Mutations in a nanobody designed against a CARD domain-containing protein

The target is a CARD domain-containing protein from Carangaria, possibly a single domain of it: MASKNLASVRTDFIDSVSEPLLHKLLDKLLECKVVTQDELEDAGTQKTRADKARVVINTVLRKGPKACAALIAALCEEDQCLSTKLKLM

The starting nanobody, numbered sequentially like the target, is: QVQLVESGGALVQPGGSLRLSCAASGFTDSFLLIRWYRQAPGKEREWVAGMLVNLNLTSYEDSVKGRFTISRDDARNTVYLQMNSLKPEDTAVYYCNVIGATDYWGQGTQVTVSS

Co-folded model of the target and the binder:
Amino acid sequence: MASKNLASVRTDFIDSVSEPLLHKLLDKLLECKVVTQDELEDAGTQKTRADKARVVINTVLRKGPKACAALIAALCEEDQCLSTKLKLM
Amino acid sequence: QVQLVESGGALVQPGGSLRLSCAASGFTDSFLLIRWYRQAPGKEREWVAGMLVNLNLTSYEDSVKGRFTISRDDARNTVYLQMNSLKPEDTAVYYCNVIGATDYWGQGTQVTVSS
């Protein structure tokens, strides 16, 4: 259950993800049509790294299991070290 | 119709080995991630091992590292978990998980490590 899996690591994701990684994840999610251009721009308006991370993960969690699976896969592709630490990979 | 079916679970003595199989059928999209989870009686399901398919990279939970090996046979559309040096703490139902278009789960196979 990708939604439960992602929800369980929400705090650690927010605390650990870098701003460059967030940009890569958003690009991937837009490419896969998991997020819209408006959602990508909304994340981009956040003033802090942590708030941007919150918008990204909350948006994905709200959209359901397919979106959650896509974020997990994108994170594993972009940062294997963090993915292993979060036990997502 | 997508299905994952685990097999190979058994009763073994401590120090023994088992190989679990996860046969995949009905998939029309690529696997992105292949993972194994386990659930001991009265506990939450926990991550054991994973494989990022496109980069052929593997990762393992610390307690199984060096003892368990995840692998894949594309020709048979089957995922494996080789479990060596088994301990009573490894007793659990083992689940195969695949992330593709969404996440998919098998029904589980029971592994019991006891004297």

All structures and outcomes below are computed rather than measured, and may not reflect real binding.

1. The first candidate is R35Q + D103S. The binder's framework-adjacent R35, in CDR1, hydrogen-bonds to target N5 and the L88 backbone and lies against M89, while D103 in CDR3 packs with target M1 and A2 and bonds to their backbone. The pair is a large predicted loss for binding. No reliable pose emerges, perhaps because the shorter, uncharged side chains cannot hold the two ends of the target chain.

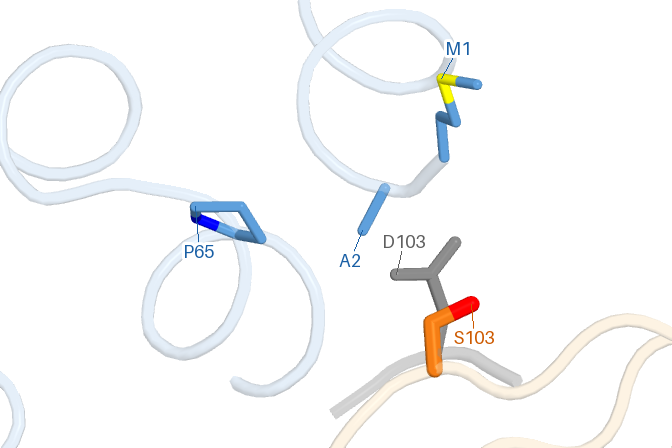
D103S laid onto the earlier pose near target M1, A2 and P65, with the old side chain gray, the new one orange and target residues blue, as in all close-ups. In every panel, a dashed line is a polar contact in that particular model; a bond that most other predictions lack is treated as absent in the text.

2. In L55H + I99W, the CDR2 leucine only grazes target E77 and Q80, and the CDR3 isoleucine rests on target A69 and I72. In silico, affinity falls far below that of the running best. The complex cannot be placed with confidence. Tryptophan may be too bulky for this helix face, although the histidine could also contribute.

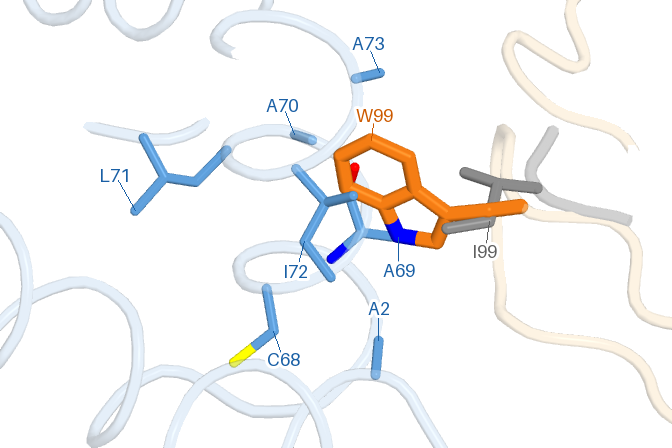
I99W laid onto the earlier pose, with target A2 and the stretch from C68 to A73.

3. N54S + A101D changes a CDR2 asparagine that hydrogen-bonds to target E77 and a CDR3 alanine at the fringe of target K66. This candidate is predicted to bind much more tightly and becomes the running best. S54 keeps the bond to E77, and D101 still has little contact with K66. An acid near that lysine may be electrostatically favorable, but the contacts do not account for so large a gain or divide it between the mutations.

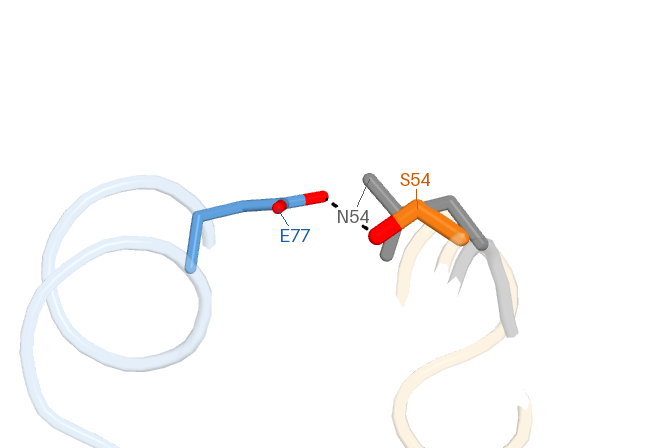
N54S beside target E77.

4. F31I + L55K replaces a CDR1 phenylalanine with no steady target contact and the CDR2 leucine that now brushes only target Q80. Predicted binding is stronger, and both mutations are carried forward. I31 remains out of contact, K55 hydrogen-bonds to the backbone of target E77, and binder S59 gains packing with target M89. Lysine plausibly suits this acidic end of the helix, though its effect is not isolated.

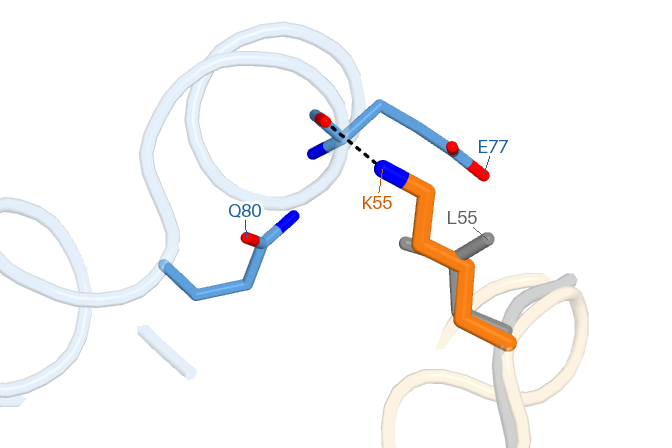
L55K with target E77 and Q80.

5. L33I + T102S alters L33 in CDR1, which sits on target I72 and C76, and T102 in CDR3, which leans on target K66. Modelled binding deteriorates, so the running best stands. I33 adds target A73 and S102 keeps K66, but binder L32 loses A73 and binder S59 loses M89. The reshaped side chain at 33 may gain its contact at its neighbor's expense.

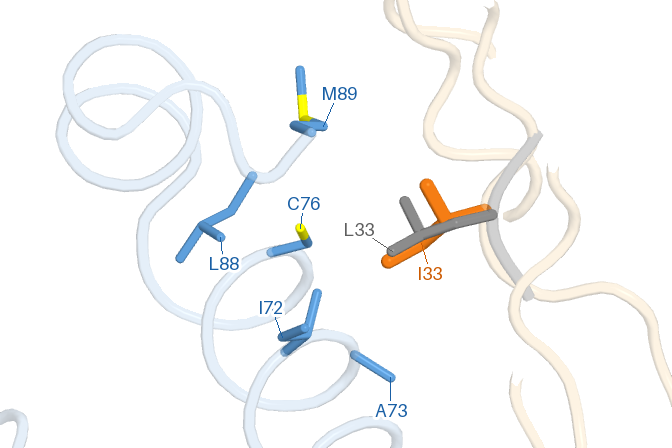
L33I among target I72, A73, C76, L88 and M89.

6. R35I + T102Q removes the arginine that bonds to target N5 and the L88 backbone and packs with L88 and M89, along with the threonine on K66. The result is a large expected loss for binding, with no dependable pose. Isoleucine cannot make the arginine's side-chain hydrogen bonds. Both replacements of R35 fare alike, which suggests that these bonds matter, although each comes with a second mutation.

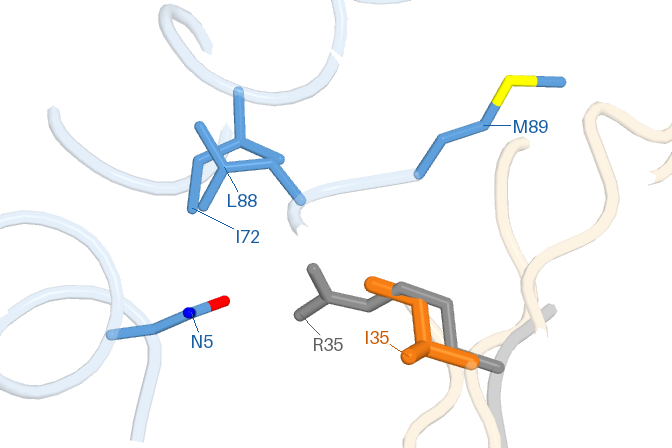
R35I laid onto the earlier pose, near target N5, I72, L88 and M89.

7. S59K + D103N changes the CDR2 serine lying on target T84 and M89 and the aspartate that holds target M1 and A2. Computed affinity is on par with the running best, which is retained. K59 keeps the serine's contacts, whereas N103 leaves the N-terminus and only skims target A69. Binder K55 trades its E77 bond for packing on Q80, and binder L57 reaches M89. These gains may offset the losses, so D103 does not appear indispensable.

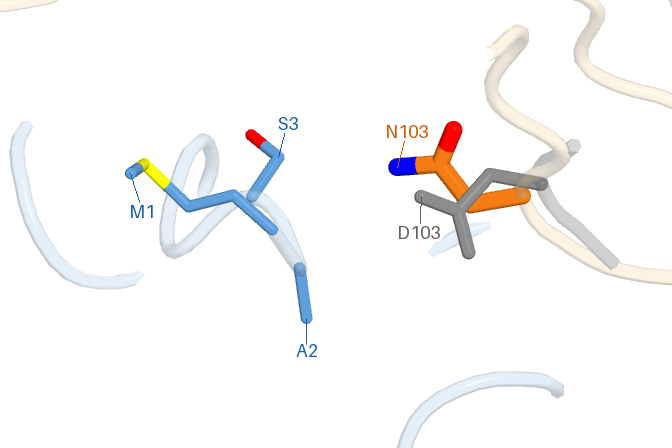
D103N near target M1, A2 and S3.

8. L32V + G50L shortens the CDR1 leucine on target A73 and enlarges a CDR2 glycine in slight contact with target M89. The candidate is predicted to bind far more loosely and has no well-defined pose. In the starting design G50 bonds backbone to backbone with M89, so a leucine may crowd out the target's C-terminus. Valine may also reach A73 less well.

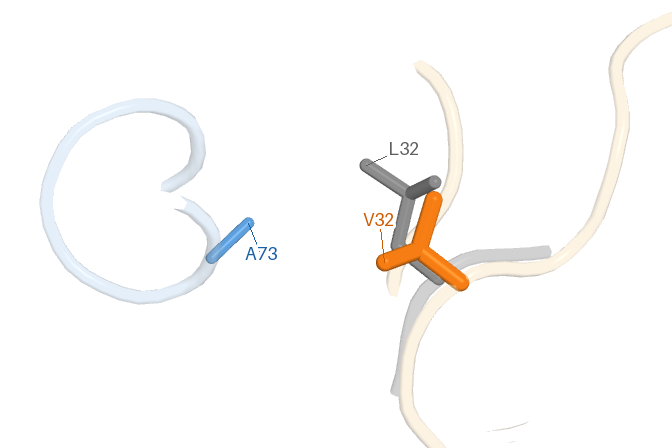
L32V laid onto the earlier pose, beside target A73.

9. L33V alone trims the leucine that contacts target I72 and C76. Binding is predicted to be stronger, and the candidate becomes the running best. V33 keeps C76 and exchanges I72 for M89. The gain belongs to this one mutation, and the smaller hydrophobic side chain probably fits more easily between the helix and the C-terminal methionine.

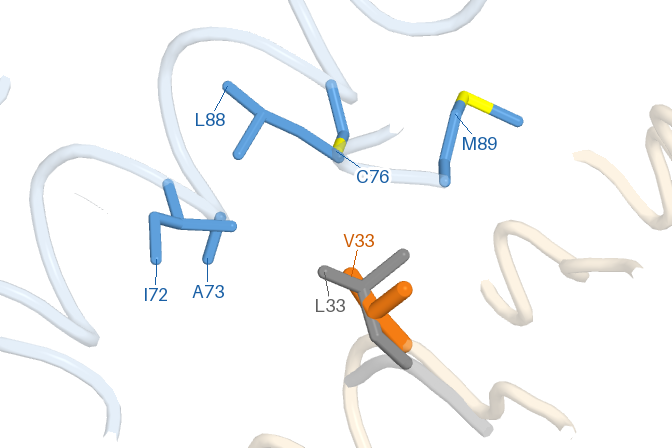
L33V among target I72, A73, C76, L88 and M89.

10. I99L + G100S changes adjacent CDR3 residues, the isoleucine now resting on target A69 and a glycine without steady contact. Expected binding worsens, and neither mutation is kept. L99 adds target I72, S100 grazes A69, and binder D29, L32 and W47 gain a salt bridge to K66 and packing on A69 and T84, respectively. However, the binder's V33 loses C76, R35 its bond to N5, and W47 its contact with M89. These central contacts seem to be worth more than the new ones.

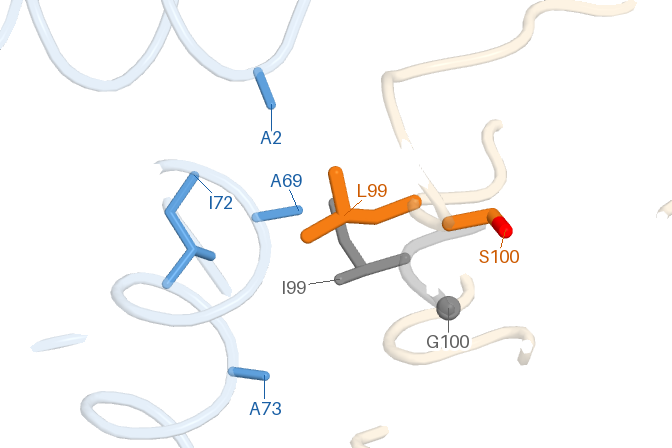
I99L and G100S with target A2, A69, I72 and A73.

11. K55E + D103L reverses the charge of the lysine bonded to the target E77 backbone and replaces the aspartate that packs with M1 and A2 and bonds to the A2 backbone. This is a large predicted loss for binding, leaving no trustworthy pose. Glutamate is likely to be repelled near E77, and leucine cannot accept the hydrogen bond from A2. Either change could be responsible.

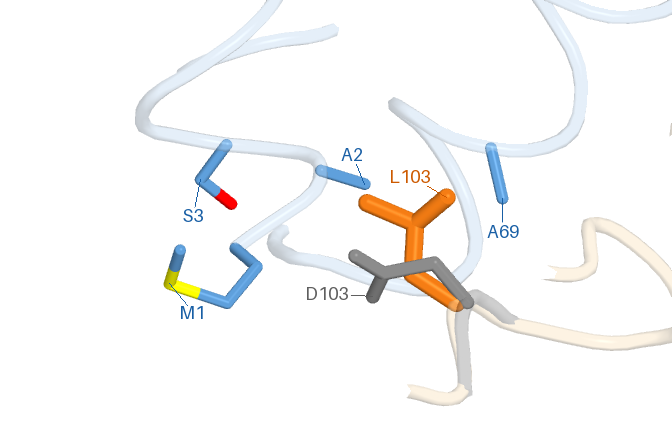
D103L laid onto the earlier pose, near target M1, A2, S3 and A69.

12. S30P + G100S changes a CDR1 serine and the CDR3 glycine, neither in steady contact with the target. In silico, affinity improves over the running best, and both mutations are carried forward. The new residues also stay clear of the target, so contacts offer no explanation. Both may restrict loop flexibility, but G100S also appears in the weaker candidate 10 and cannot be called helpful by itself.

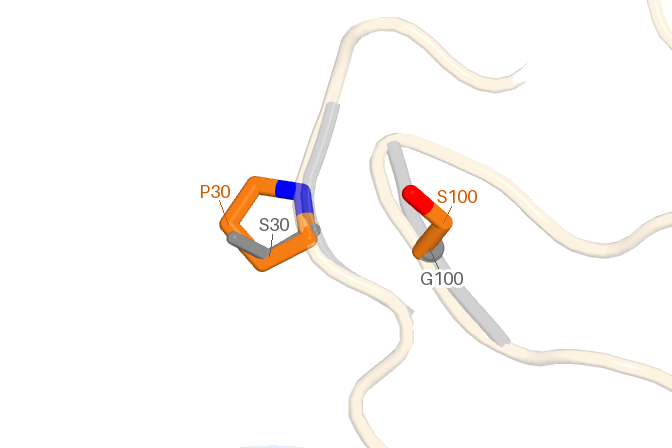
S30P and G100S, with no target residue close enough to be drawn.

13. V33L + I99L replaces the valine on target C76 and M89 and the isoleucine on target A69. The candidate is modelled to bind more loosely and is set aside. L33 keeps both partners and L99 adds I72. Binder D29 forms a salt bridge with K66 and binder D101 a backbone bond with it, while binder S59 moves its hydrogen bond from the M89 backbone to T84. Binder L52 loses Q80 and M89, suggesting that the leucines loosen CDR2's hold on the C-terminus.

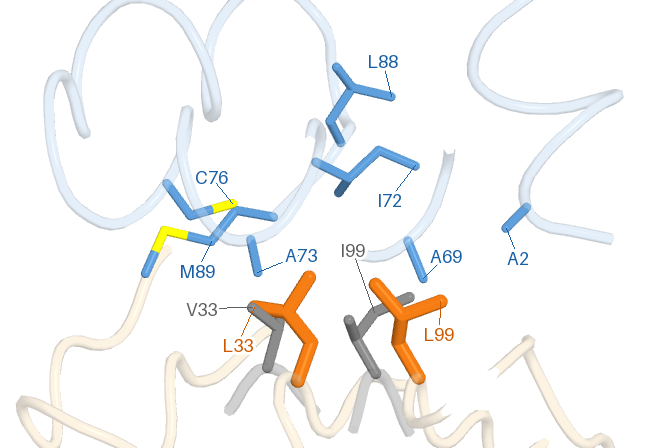
V33L and I99L with target A2, A69, I72, A73, C76, L88 and M89.

14. L52F + S59W makes two CDR2 residues aromatic. L52 nestles among target C76, E77, Q80 and M89, while S59 touches T84 and bonds to the M89 backbone. Predicted binding is much weaker, and the pose becomes uncertain. The rings probably need more room than exists around M89. Since position 59 accommodates a flexible lysine in candidate 7, length alone is unlikely to be the obstacle there.

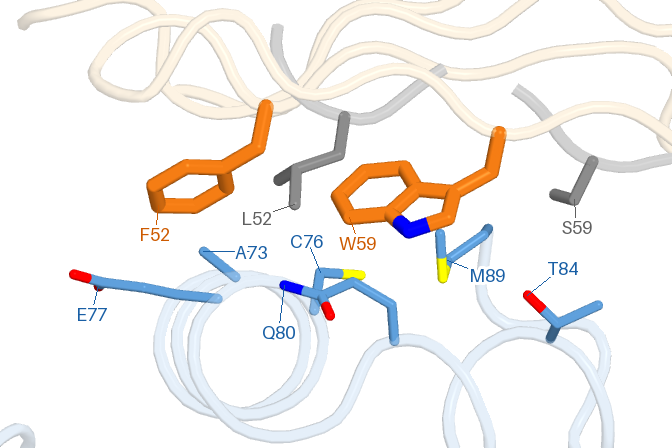
L52F and S59W with target A73, C76, E77, Q80, T84 and M89.

15. I99K alone puts a charged side chain in place of the isoleucine on target A69. Computed binding deteriorates sharply, and no convincing pose is found. The likely cause is the cost of burying a charge against the nonpolar patch at A69 and I72, perhaps compounded by the nearby target K66.

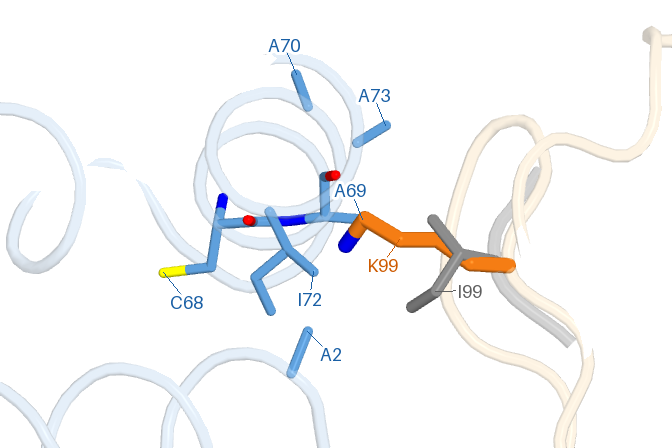
I99K laid onto the earlier pose, with target A2, C68, A69, A70, I72 and A73.

16. I99L + T102D changes the CDR3 residues resting on target A69 and K66. The pair is predicted to be binding-neutral, and the running best is unchanged. L99 again adds I72, and D102 bonds to the target A2 backbone and packs on P65. The binder's D29 and D101 engage K66 as in candidate 13, and its T58 backbone bonds to Q80. Meanwhile V33 loses C76, L52 loses Q80 and S59 loses its M89 bond, so the exchanges apparently cancel.

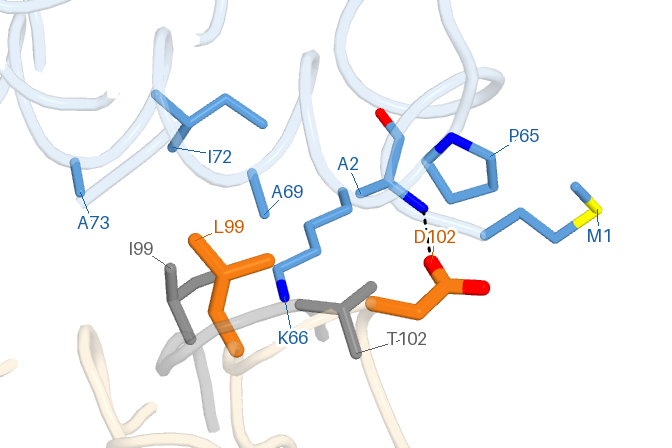
I99L and T102D with target M1, A2, P65, K66, A69, I72 and A73.

17. L32A + V33M shrinks the CDR1 leucine on target A73 and lengthens the valine on target C76 and M89. Modelled affinity declines relative to the running best, and the pair is not kept. A32 hardly reaches A73, while M33 retains the valine's contacts. Binder S59 now bonds to T84 and packs on M89 but loses the bond to its backbone. Poorer coverage of A73 and extra bulk at 33 are both plausible causes.

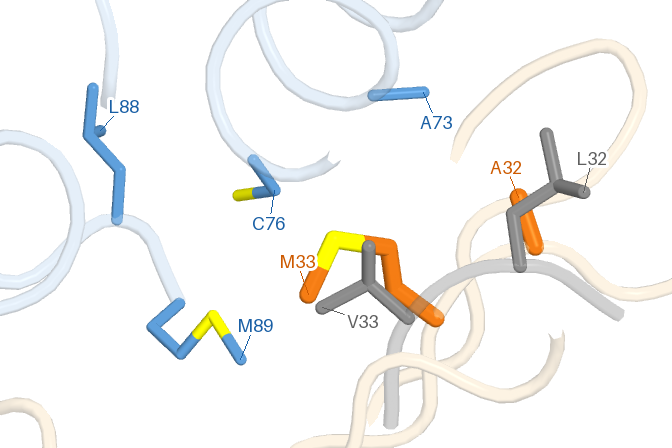
L32A and V33M with target A73, C76, L88 and M89.

The best design overall is candidate 12, which carries S30P + F31I + L33V + N54S + L55K + G100S + A101D and is predicted to bind far better than the start. Its sequence is: QVQLVESGGALVQPGGSLRLSCAASGFTDPILVIRWYRQAPGKEREWVAGMLVSKNLTSYEDSVKGRFTISRDDARNTVYLQMNSLKPEDTAVYYCNVISDTDYWGQGTQVTVSS

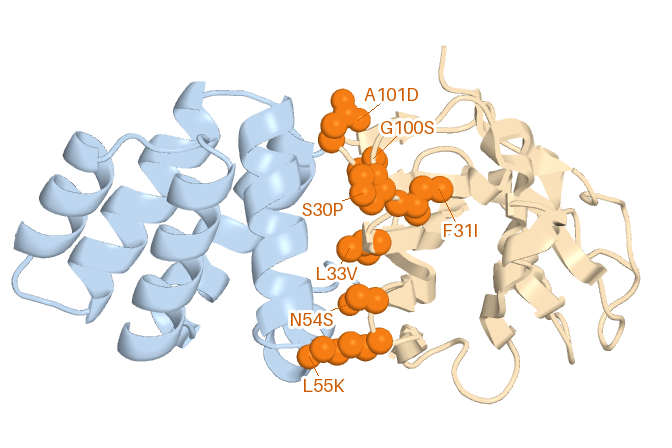
The whole final complex, with the target pale blue, the binder pale orange and side chains that differ from the start as orange spheres.

The predictions favor a binder that covers the target helix from K66 to E77 and encloses the C-terminal M89. On the helix, they favor moderately sized aliphatic side chains: L32 on target A73, V33 on C76 and M89, L52 across C76, E77, Q80 and M89, and I99 on A69. At the C-terminus, they favor R35 bonding to target N5 and the L88 backbone, framework W47 on K87 and M89, and small residues at G50 and S59, both bonded to the M89 backbone.

Around this core, the favored residues are mostly polar. Binder S54 and K55 donate hydrogen bonds to target E77, with L57 on Q80. Binder D101 forms a salt bridge with target K66 in the final model, T102 packs on the same lysine, and D103 holds M1 and A2, though asparagine is tolerated there alongside S59K.

The clearest thing to avoid is lysine at binder position 99. Evidence from paired mutations also argues against replacing R35, shortening L32, enlarging G50 or V33, placing aromatic rings at 52, 59 or 99, and combining an acid at 55 with leucine at 103. Extra contacts near target K66 and I72 bring no predicted benefit when they weaken the hold on C76 and M89.